Student: The target is the Primase C-terminal 1 domain-containing protein, with this sequence: MQRGGEGRLMFDDRPDFRPNLTPREIFQLGSFGGTYWRPIYSSVLSMELSDQHLEFEEWWEGIPSSFLTSEVYDKSVNRFGVKSGTSLEMWESKGWISSEDPYGWVQWYCRFFSGRRGPDDDRQIKRWKSFAGERGRFRSQLIKKVIAREAGFDDDSVSPVIRQSLQHWGYRLTESDFDKAALRLWEKSF

The starting nanobody, numbered sequentially like the target, is: QVQLQESGGGLVQAGGSLRLSCAASGSDFIIKAVDWDRQAPGKQRELVATILSRDVANYADSVKGRFTISRDNAKNTVYLQMNSLKPEDTAVYYCNAGIRFSDGSRRYYWGQGTQVTVSS

This is the structural model for those sequences.
Amino acid sequence: MQRGGEGRLMFDDRPDFRPNLTPREIFQLGSFGGTYWRPIYSSVLSMELSDQHLEFEEWWEGIPSSFLTSEVYDKSVNRFGVKSGTSLEMWESKGWISSEDPYGWVQWYCRFFSGRRGPDDDRQIKRWKSFAGERGRFRSQLIKKVIAREAGFDDDSVSPVIRQSLQHWGYRLTESDFDKAALRLWEKSF
Amino acid sequence: QVQLQESGGGLVQAGGSLRLSCAASGSDFIIKAVDWDRQAPGKQRELVATILSRDVANYADSVKGRFTISRDNAKNTVYLQMNSLKPEDTAVYYCNAGIRFSDGSRRYYWGQGTQVTVSS
């Protein structure tokens, strides 16, 4: 894994997966209202799980436990000060949670970032692409709103809920990604 | 390269006990997390127990109170103590370890499995 301009992460074996926030950065910036690694009951595994963040303990040095394992969602922990996302219970009920990663996509991302490779990677990368990829729903919605408001790509007042959601998917809008997408949209309207 | 070797399986009567071992061979690594999984014939593999750093352990509902996972860092070995065994515990048991090497890289390894058979 190499790190390029604007924080871009490059995985040689999966060039189609291009997040730009590391697992540490997702949590250091404030995500999931501080609750991602809370104790849970996993219906997929039929077991209680706690302290699963300790698999990557060294990554969290200096990050308060209120950003990692809180049992109470606090939107003020979130980088953009807003609540975003849906519950783990809803994902489980839809069959979207793999027994290999009972906490969901970010747990998969931590393990993938660490070098784990497995049969579920295609599904997890496809999911990232559909929300946060170059043509993903959340990235596209954000870019269109920034254009409509005639704002800078980095104006956090524009669509903070979408920006918080993208952060949970390991992505922050960059100038180069915005400029490329804005040019495409301009060309399409002519 | 790291290799994982499970041992300690066998045939036991219901109510009996077994202790499984998962020994990691090799050098210049730290074991970060170990899972014990099991797979019965015709069934999907299921997670039984996990042990993390600081010896934090978690257990599936089906084994909680009967099984204990532990480790001995000096021997690079993780144990699964299985008490009050039931016929339903019959399966091949596998260990899976997340390993961190001195260069900071991580890899995940599976053992070959050890058979546990619990007769009624």

Tutor: Every structure and outcome here comes from computer prediction, and none is measured in an experiment.

Student: What does S53P, in the binder's CDR2, do?

Tutor: Predicted affinity increases, making this variant the best design so far. The serine hydrogen-bonds to the target's E57 and to the backbone of its L54. Proline gives up those bonds and rests its ring against the same residues, while the binder's K32 gains a salt bridge to E57. Proline restricts the backbone, so it may steady the loop as well as fit this surface.

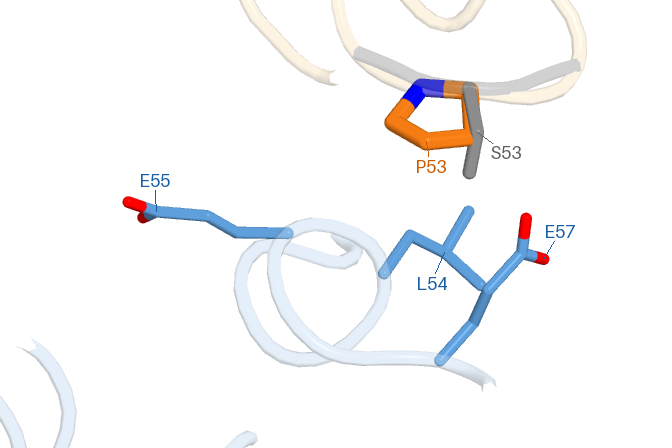
S53P beside the target's L54, E55 and E57, with the old side chain in gray, the new one in orange and the target's residues in blue. Each close-up shows one of several predicted models, with close polar atoms joined by dashes; the text goes by what most predictions agree on, which may be fewer bonds.

Student: What about N58Q, further along CDR2?

Tutor: Predicted affinity stays about the same, so the binder keeps N58. Like asparagine, glutamine lies against the target's L49 and hydrogen-bonds to S50 and Q52. The longer side chain also reaches the target's E48, but the binder's K64 loses its salt bridge to that residue, and binder V56 loses contact with target D51. The gain and losses may cancel.

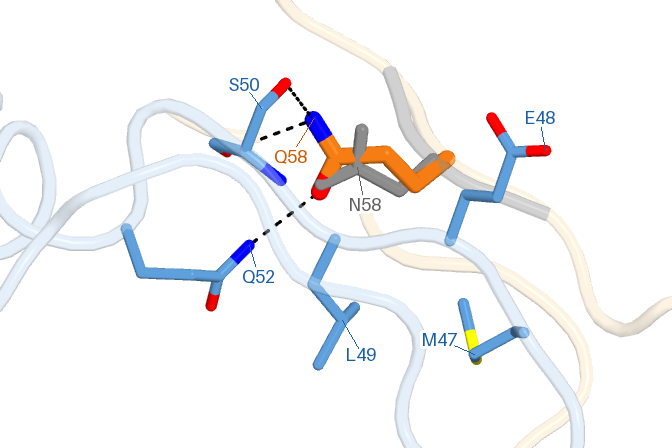
N58Q with the target's M47, E48, L49, S50 and Q52.

Student: How does R54K, in the same loop, fare?

Tutor: There is no real change in predicted affinity, and R54 stays. The binder's arginine leans on the target's L54 and forms a salt bridge with E57, whereas lysine only grazes E57. Losing that much at no clear cost suggests the arginine's contacts contribute little.

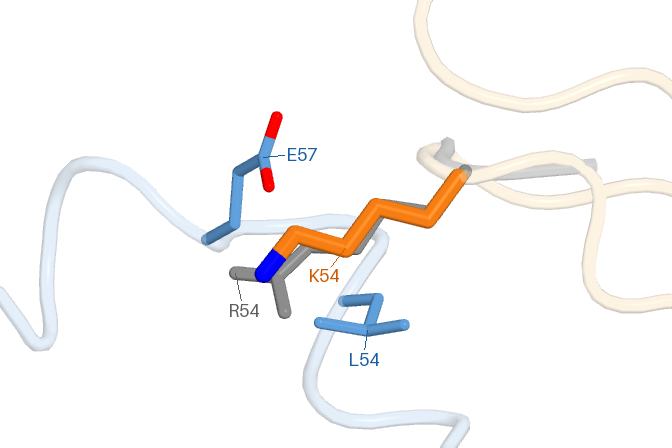
R54K near the target's L54 and E57.

Student: And R100N, in the binder's CDR3?

Tutor: The variant is level with the best design so far in predicted affinity and is set aside. Arginine lies along the target's E58 and pairs with its charge, while neutral asparagine offers a hydrogen bond. The binder's K32 and R106 already form salt bridges with E58, which may make this charge dispensable.

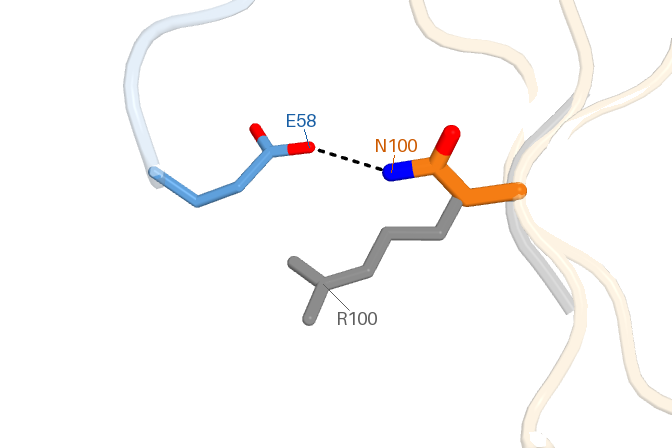
R100N next to the target's E58.

Student: What happens with P53R in CDR2?

Tutor: Predicted affinity decreases sharply, so proline remains. Arginine forms a salt bridge with the target's E57 in place of the ring's contacts with L54 and E57. Binder L52 gains contact with target L54, but K32 loses its bridge to E57, and the binder's N58 and R106 lose hydrogen bonds to the target backbone at S50 and E55, respectively. Such scattered losses suggest that the long side chain disturbs how the binder sits.

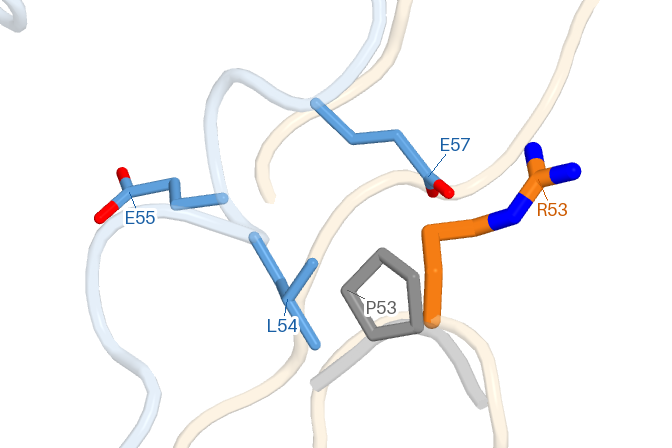
P53R with the target's L54, E55 and E57.

Student: What about P53G at that position?

Tutor: With glycine, predicted affinity decreases, and the edit is dropped. Lacking a side chain, it makes only faint contact with the target's L54 and E57, and the salt bridge from binder K32 to E57 disappears. A poorly filled site and a looser loop are plausible causes.

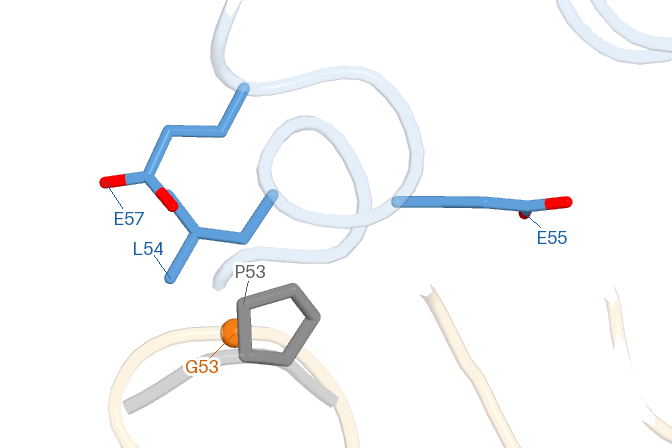
P53G with the target's L54, E55 and E57.

Student: What does Y59L, at the end of CDR2, do?

Tutor: It leaves predicted affinity essentially unchanged and is not carried forward. The binder's tyrosine only brushes the target's M47 and E48, and leucine brushes M47. The position appears to lie at the fringe of the interface, where an aromatic ring has little to do.

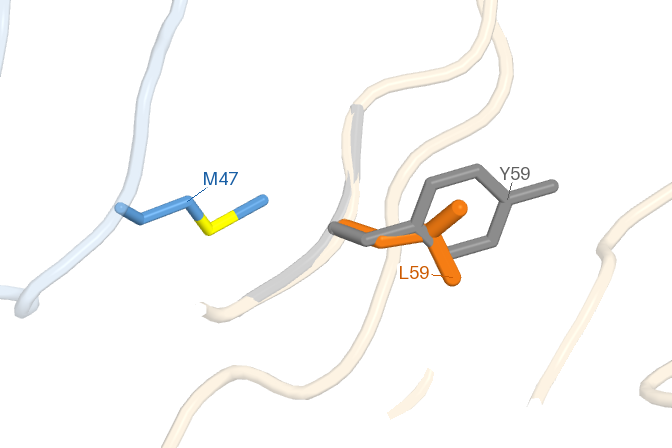
Y59L near the target's M47.

Student: How does P53Q in CDR2 turn out?

Tutor: Predicted affinity decreases by a large margin, so the binder keeps P53. Glutamine hardly meets the target's L54 and E57, where proline sits snugly, and binder K32 again loses its bridge to E57. The contacts resemble those with glycine, so they do not explain the larger drop. Taken with arginine, the result suggests that long, flexible side chains fit badly here.

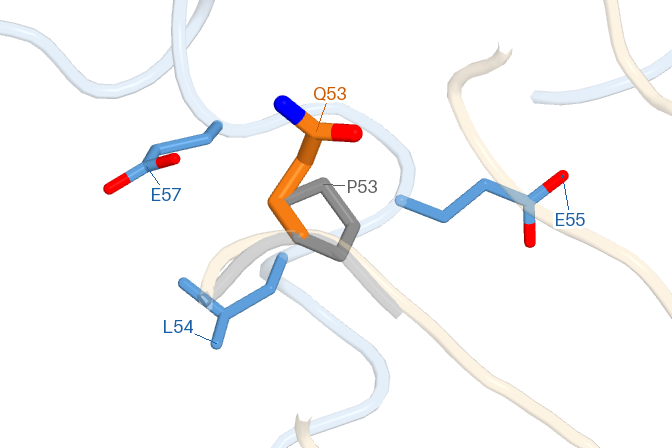
P53Q with the target's L54, E55 and E57.

Student: And R54H, next to it in the binder?

Tutor: Predicted affinity holds steady, and the best design so far stays as it is. Histidine preserves the contact with the target's L54 and replaces the salt bridge to E57 with a hydrogen bond. Since lysine is also tolerated with far less contact, this position does not seem to depend on any particular interaction.

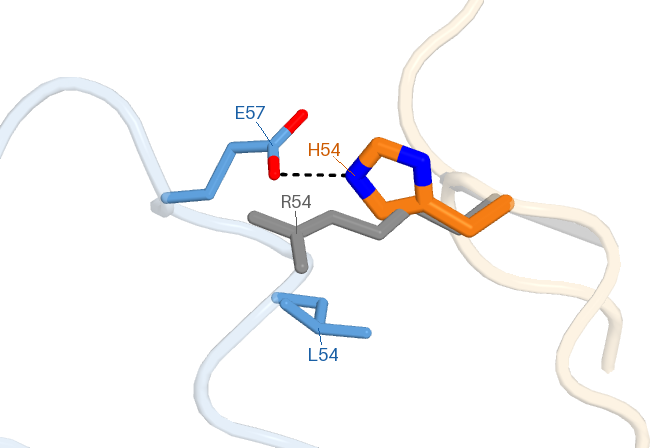
R54H near the target's L54 and E57.

Student: What about A33K, in the binder's CDR1?

Tutor: This edit increases predicted affinity and joins S53P in the best design so far. Alanine scarcely reaches the target's E55, while lysine lies against it. The lysine also brings its positive charge close to the target's R111, which would normally be unfavorable. Better coverage of E55, in a stretch rich in acidic residues, presumably outweighs that repulsion.

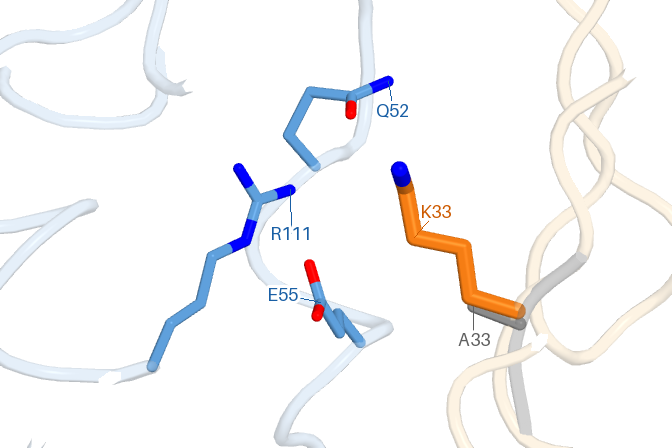
A33K with the target's Q52, E55 and R111.

Student: What does K33R do at the same spot?

Tutor: It makes no appreciable difference to predicted affinity, so K33 stays. Arginine keeps the contact with the target's E55 and adds a salt bridge to it and a hydrogen bond to Q52, while still sitting near the like charge of R111. The contacts leave it unclear why those additions bring no gain. Perhaps what counts is a long, basic side chain reaching E55, which either residue supplies.

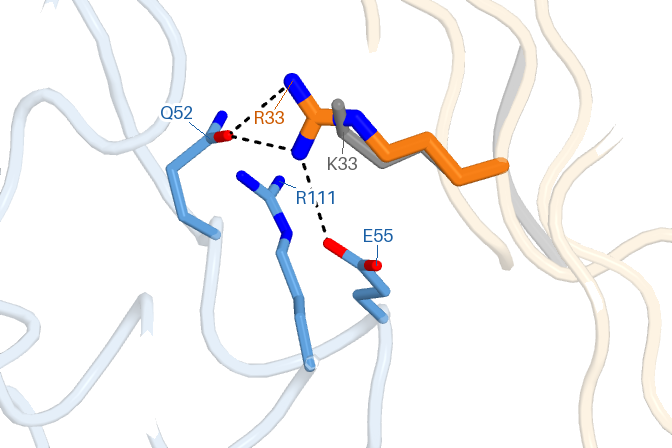
K33R with the target's Q52, E55 and R111.

Student: How does G98H, in the binder's CDR3, fare?

Tutor: Predicted affinity increases, and the best design so far now carries H98 along with K33 and P53. Glycine has no lasting contact with the target. Histidine hydrogen-bonds to the target's E55 and nestles against E55 and F56. Nearby, binder R106 trades its contact with target F56 for one with W59, and binder Y108 gains contact with target S114. A polar ring probably suits this space because it can serve both an acidic and an aromatic neighbor.

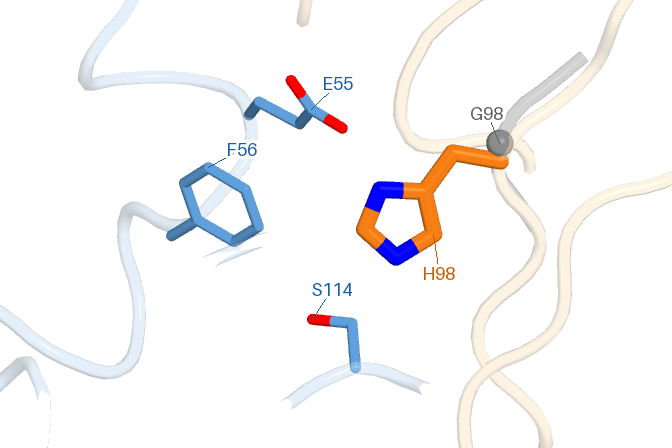
G98H with the target's E55, F56 and S114.

Student: What happens with R100L in that loop?

Tutor: Predicted affinity is about where it was, so the binder retains R100. Leucine still lies against the target's E58 but cannot form the salt bridge. Together with the asparagine variant, this suggests that the position accepts charged, polar or nonpolar side chains.

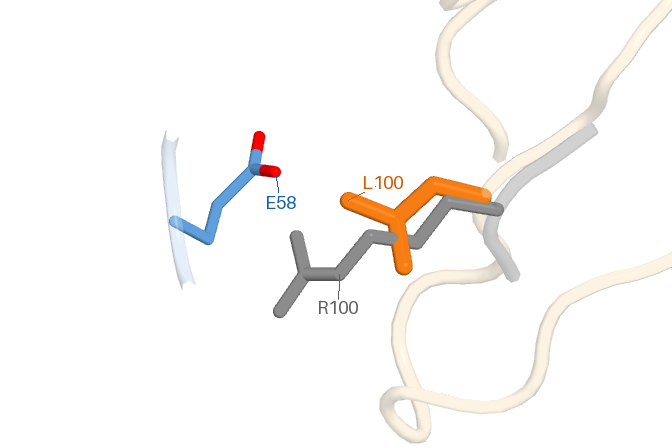
R100L next to the target's E58.

Student: And R106S, also in CDR3?

Tutor: The prediction shows no meaningful shift in affinity, and the edit is left out. The binder's arginine hydrogen-bonds to the backbone of the target's E55, forms a salt bridge with E58, and touches W59 and S114. Serine retains only the contact with S114. The contacts do not explain why so much can go, although the binder's K32 and R100 remain to pair with E58.

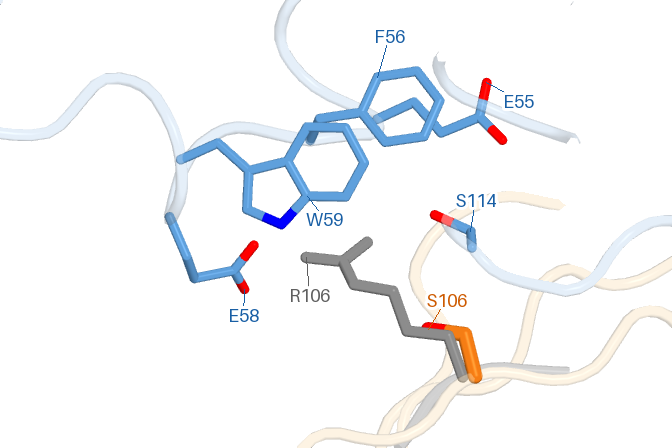
R106S with the target's E55, F56, E58, W59 and S114.

Student: What about P53T in CDR2?

Tutor: Predicted affinity is comparable to that of the best design so far, which keeps its proline. Threonine hydrogen-bonds to the target's E57 in place of the ring's contacts, and binder L52 gains contact with target L54. The bridge from binder K32 to E57 is lost here too, so that loss alone is unlikely to explain the earlier decreases. A compact, branched side chain may fill the site and restrain the loop much as proline does. This variant also carries K33 and H98, however, which the earlier ones at this position lack and which could cushion the change.

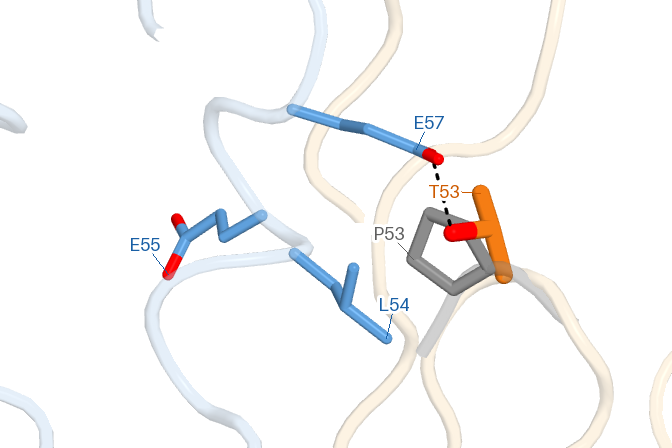
P53T with the target's L54, E55 and E57.

Student: What does Y108L, in the binder's CDR3, do?

Tutor: Predicted affinity decreases, so Y108 is kept. Tyrosine hydrogen-bonds to the target's E55 and lies against R111, S114 and R116. Leucine makes no stable contact with the target, and the return of binder R106 to target F56 does not make up for that. The site seems to suit a broad ring that can lie beside arginines, with a hydroxyl to reach the glutamate, though this edit cannot separate those roles.

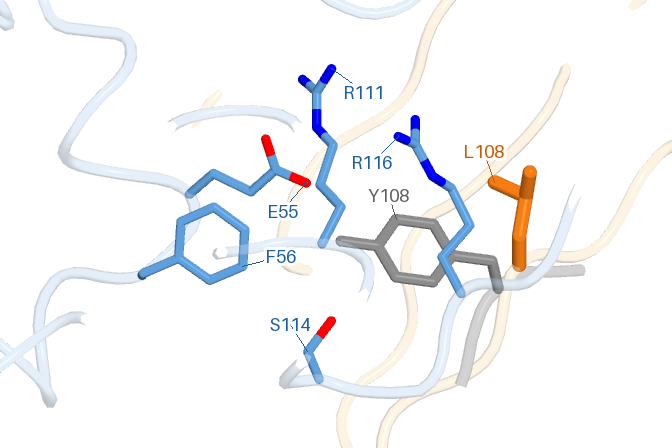
Y108L with the target's E55, F56, R111, S114 and R116.

Student: How does N58I in CDR2 turn out?

Tutor: Predicted affinity is much the same, and N58 stays. Isoleucine gives up the hydrogen bonds to the target's S50 and Q52 and settles against M47, L49 and S50. Binder L52 also gains contact with target D51, and binder W110 with target R116. Nonpolar contact may compensate for the lost bonds. Asparagine, glutamine and isoleucine all lie against the target's L49, which may be why all are tolerated.

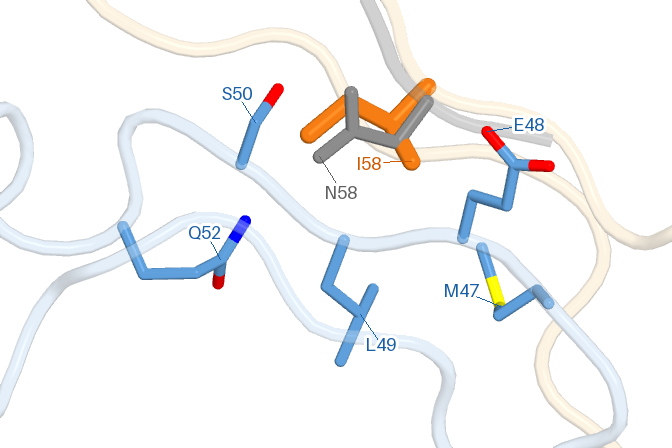
N58I with the target's M47, E48, L49, S50 and Q52.

Student: Which design is the best overall?

Tutor: The one combining S53P, A33K and G98H. Its predicted affinity shows a large increase over the starting nanobody, and its interface is modelled with confidence.

Its sequence is: QVQLQESGGGLVQAGGSLRLSCAASGSDFIIKKVDWDRQAPGKQRELVATILPRDVANYADSVKGRFTISRDNAKNTVYLQMNSLKPEDTAVYYCNAHIRFSDGSRRYYWGQGTQVTVSS

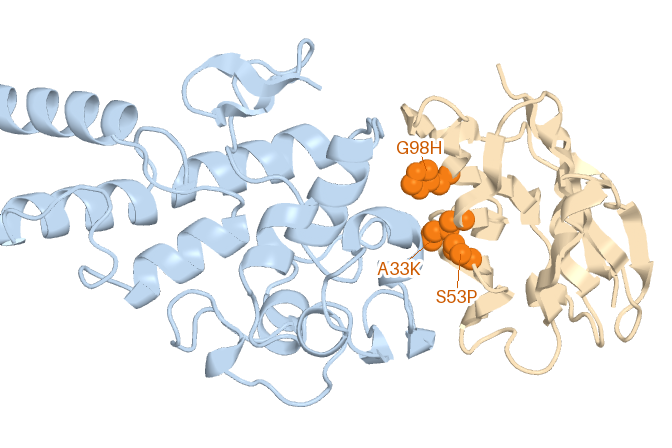
The final complex, with the target in pale blue, the binder in pale orange and the side chains that differ from the start as orange spheres.

Student: What does this target want from a binder?

Tutor: The predictions favor close coverage of the target's acidic helical stretch from L54 to E58, especially E55. Around that glutamate, they favor a long, basic side chain at binder position 33, histidine over glycine at 98, and tyrosine over leucine at 108, where the ring also meets the target's R111, S114 and R116. Against the target's L54 and E57, they favor a compact residue at binder position 53: proline, or threonine in the design that has K33 and H98.

Binder positions 54, 58, 59, 100 and 106 tolerate the substitutions tried, each made singly. The binder's K32 pairs with the target's E57 and E58, framework L47 meets L45 and M47, and framework D61 meets Y41 and S46, but these positions are never edited, so their importance is untested.

The predictions argue against arginine or glutamine at binder position 53 most strongly, and also against glycine or serine there. They disfavor leaving positions 33 and 98 too small to engage the target's E55, or giving up the tyrosine at 108. They also caution against judging an edit by salt bridges alone: several come and go with no change in predicted affinity, while each increase comes with a side chain fitting more closely against the target.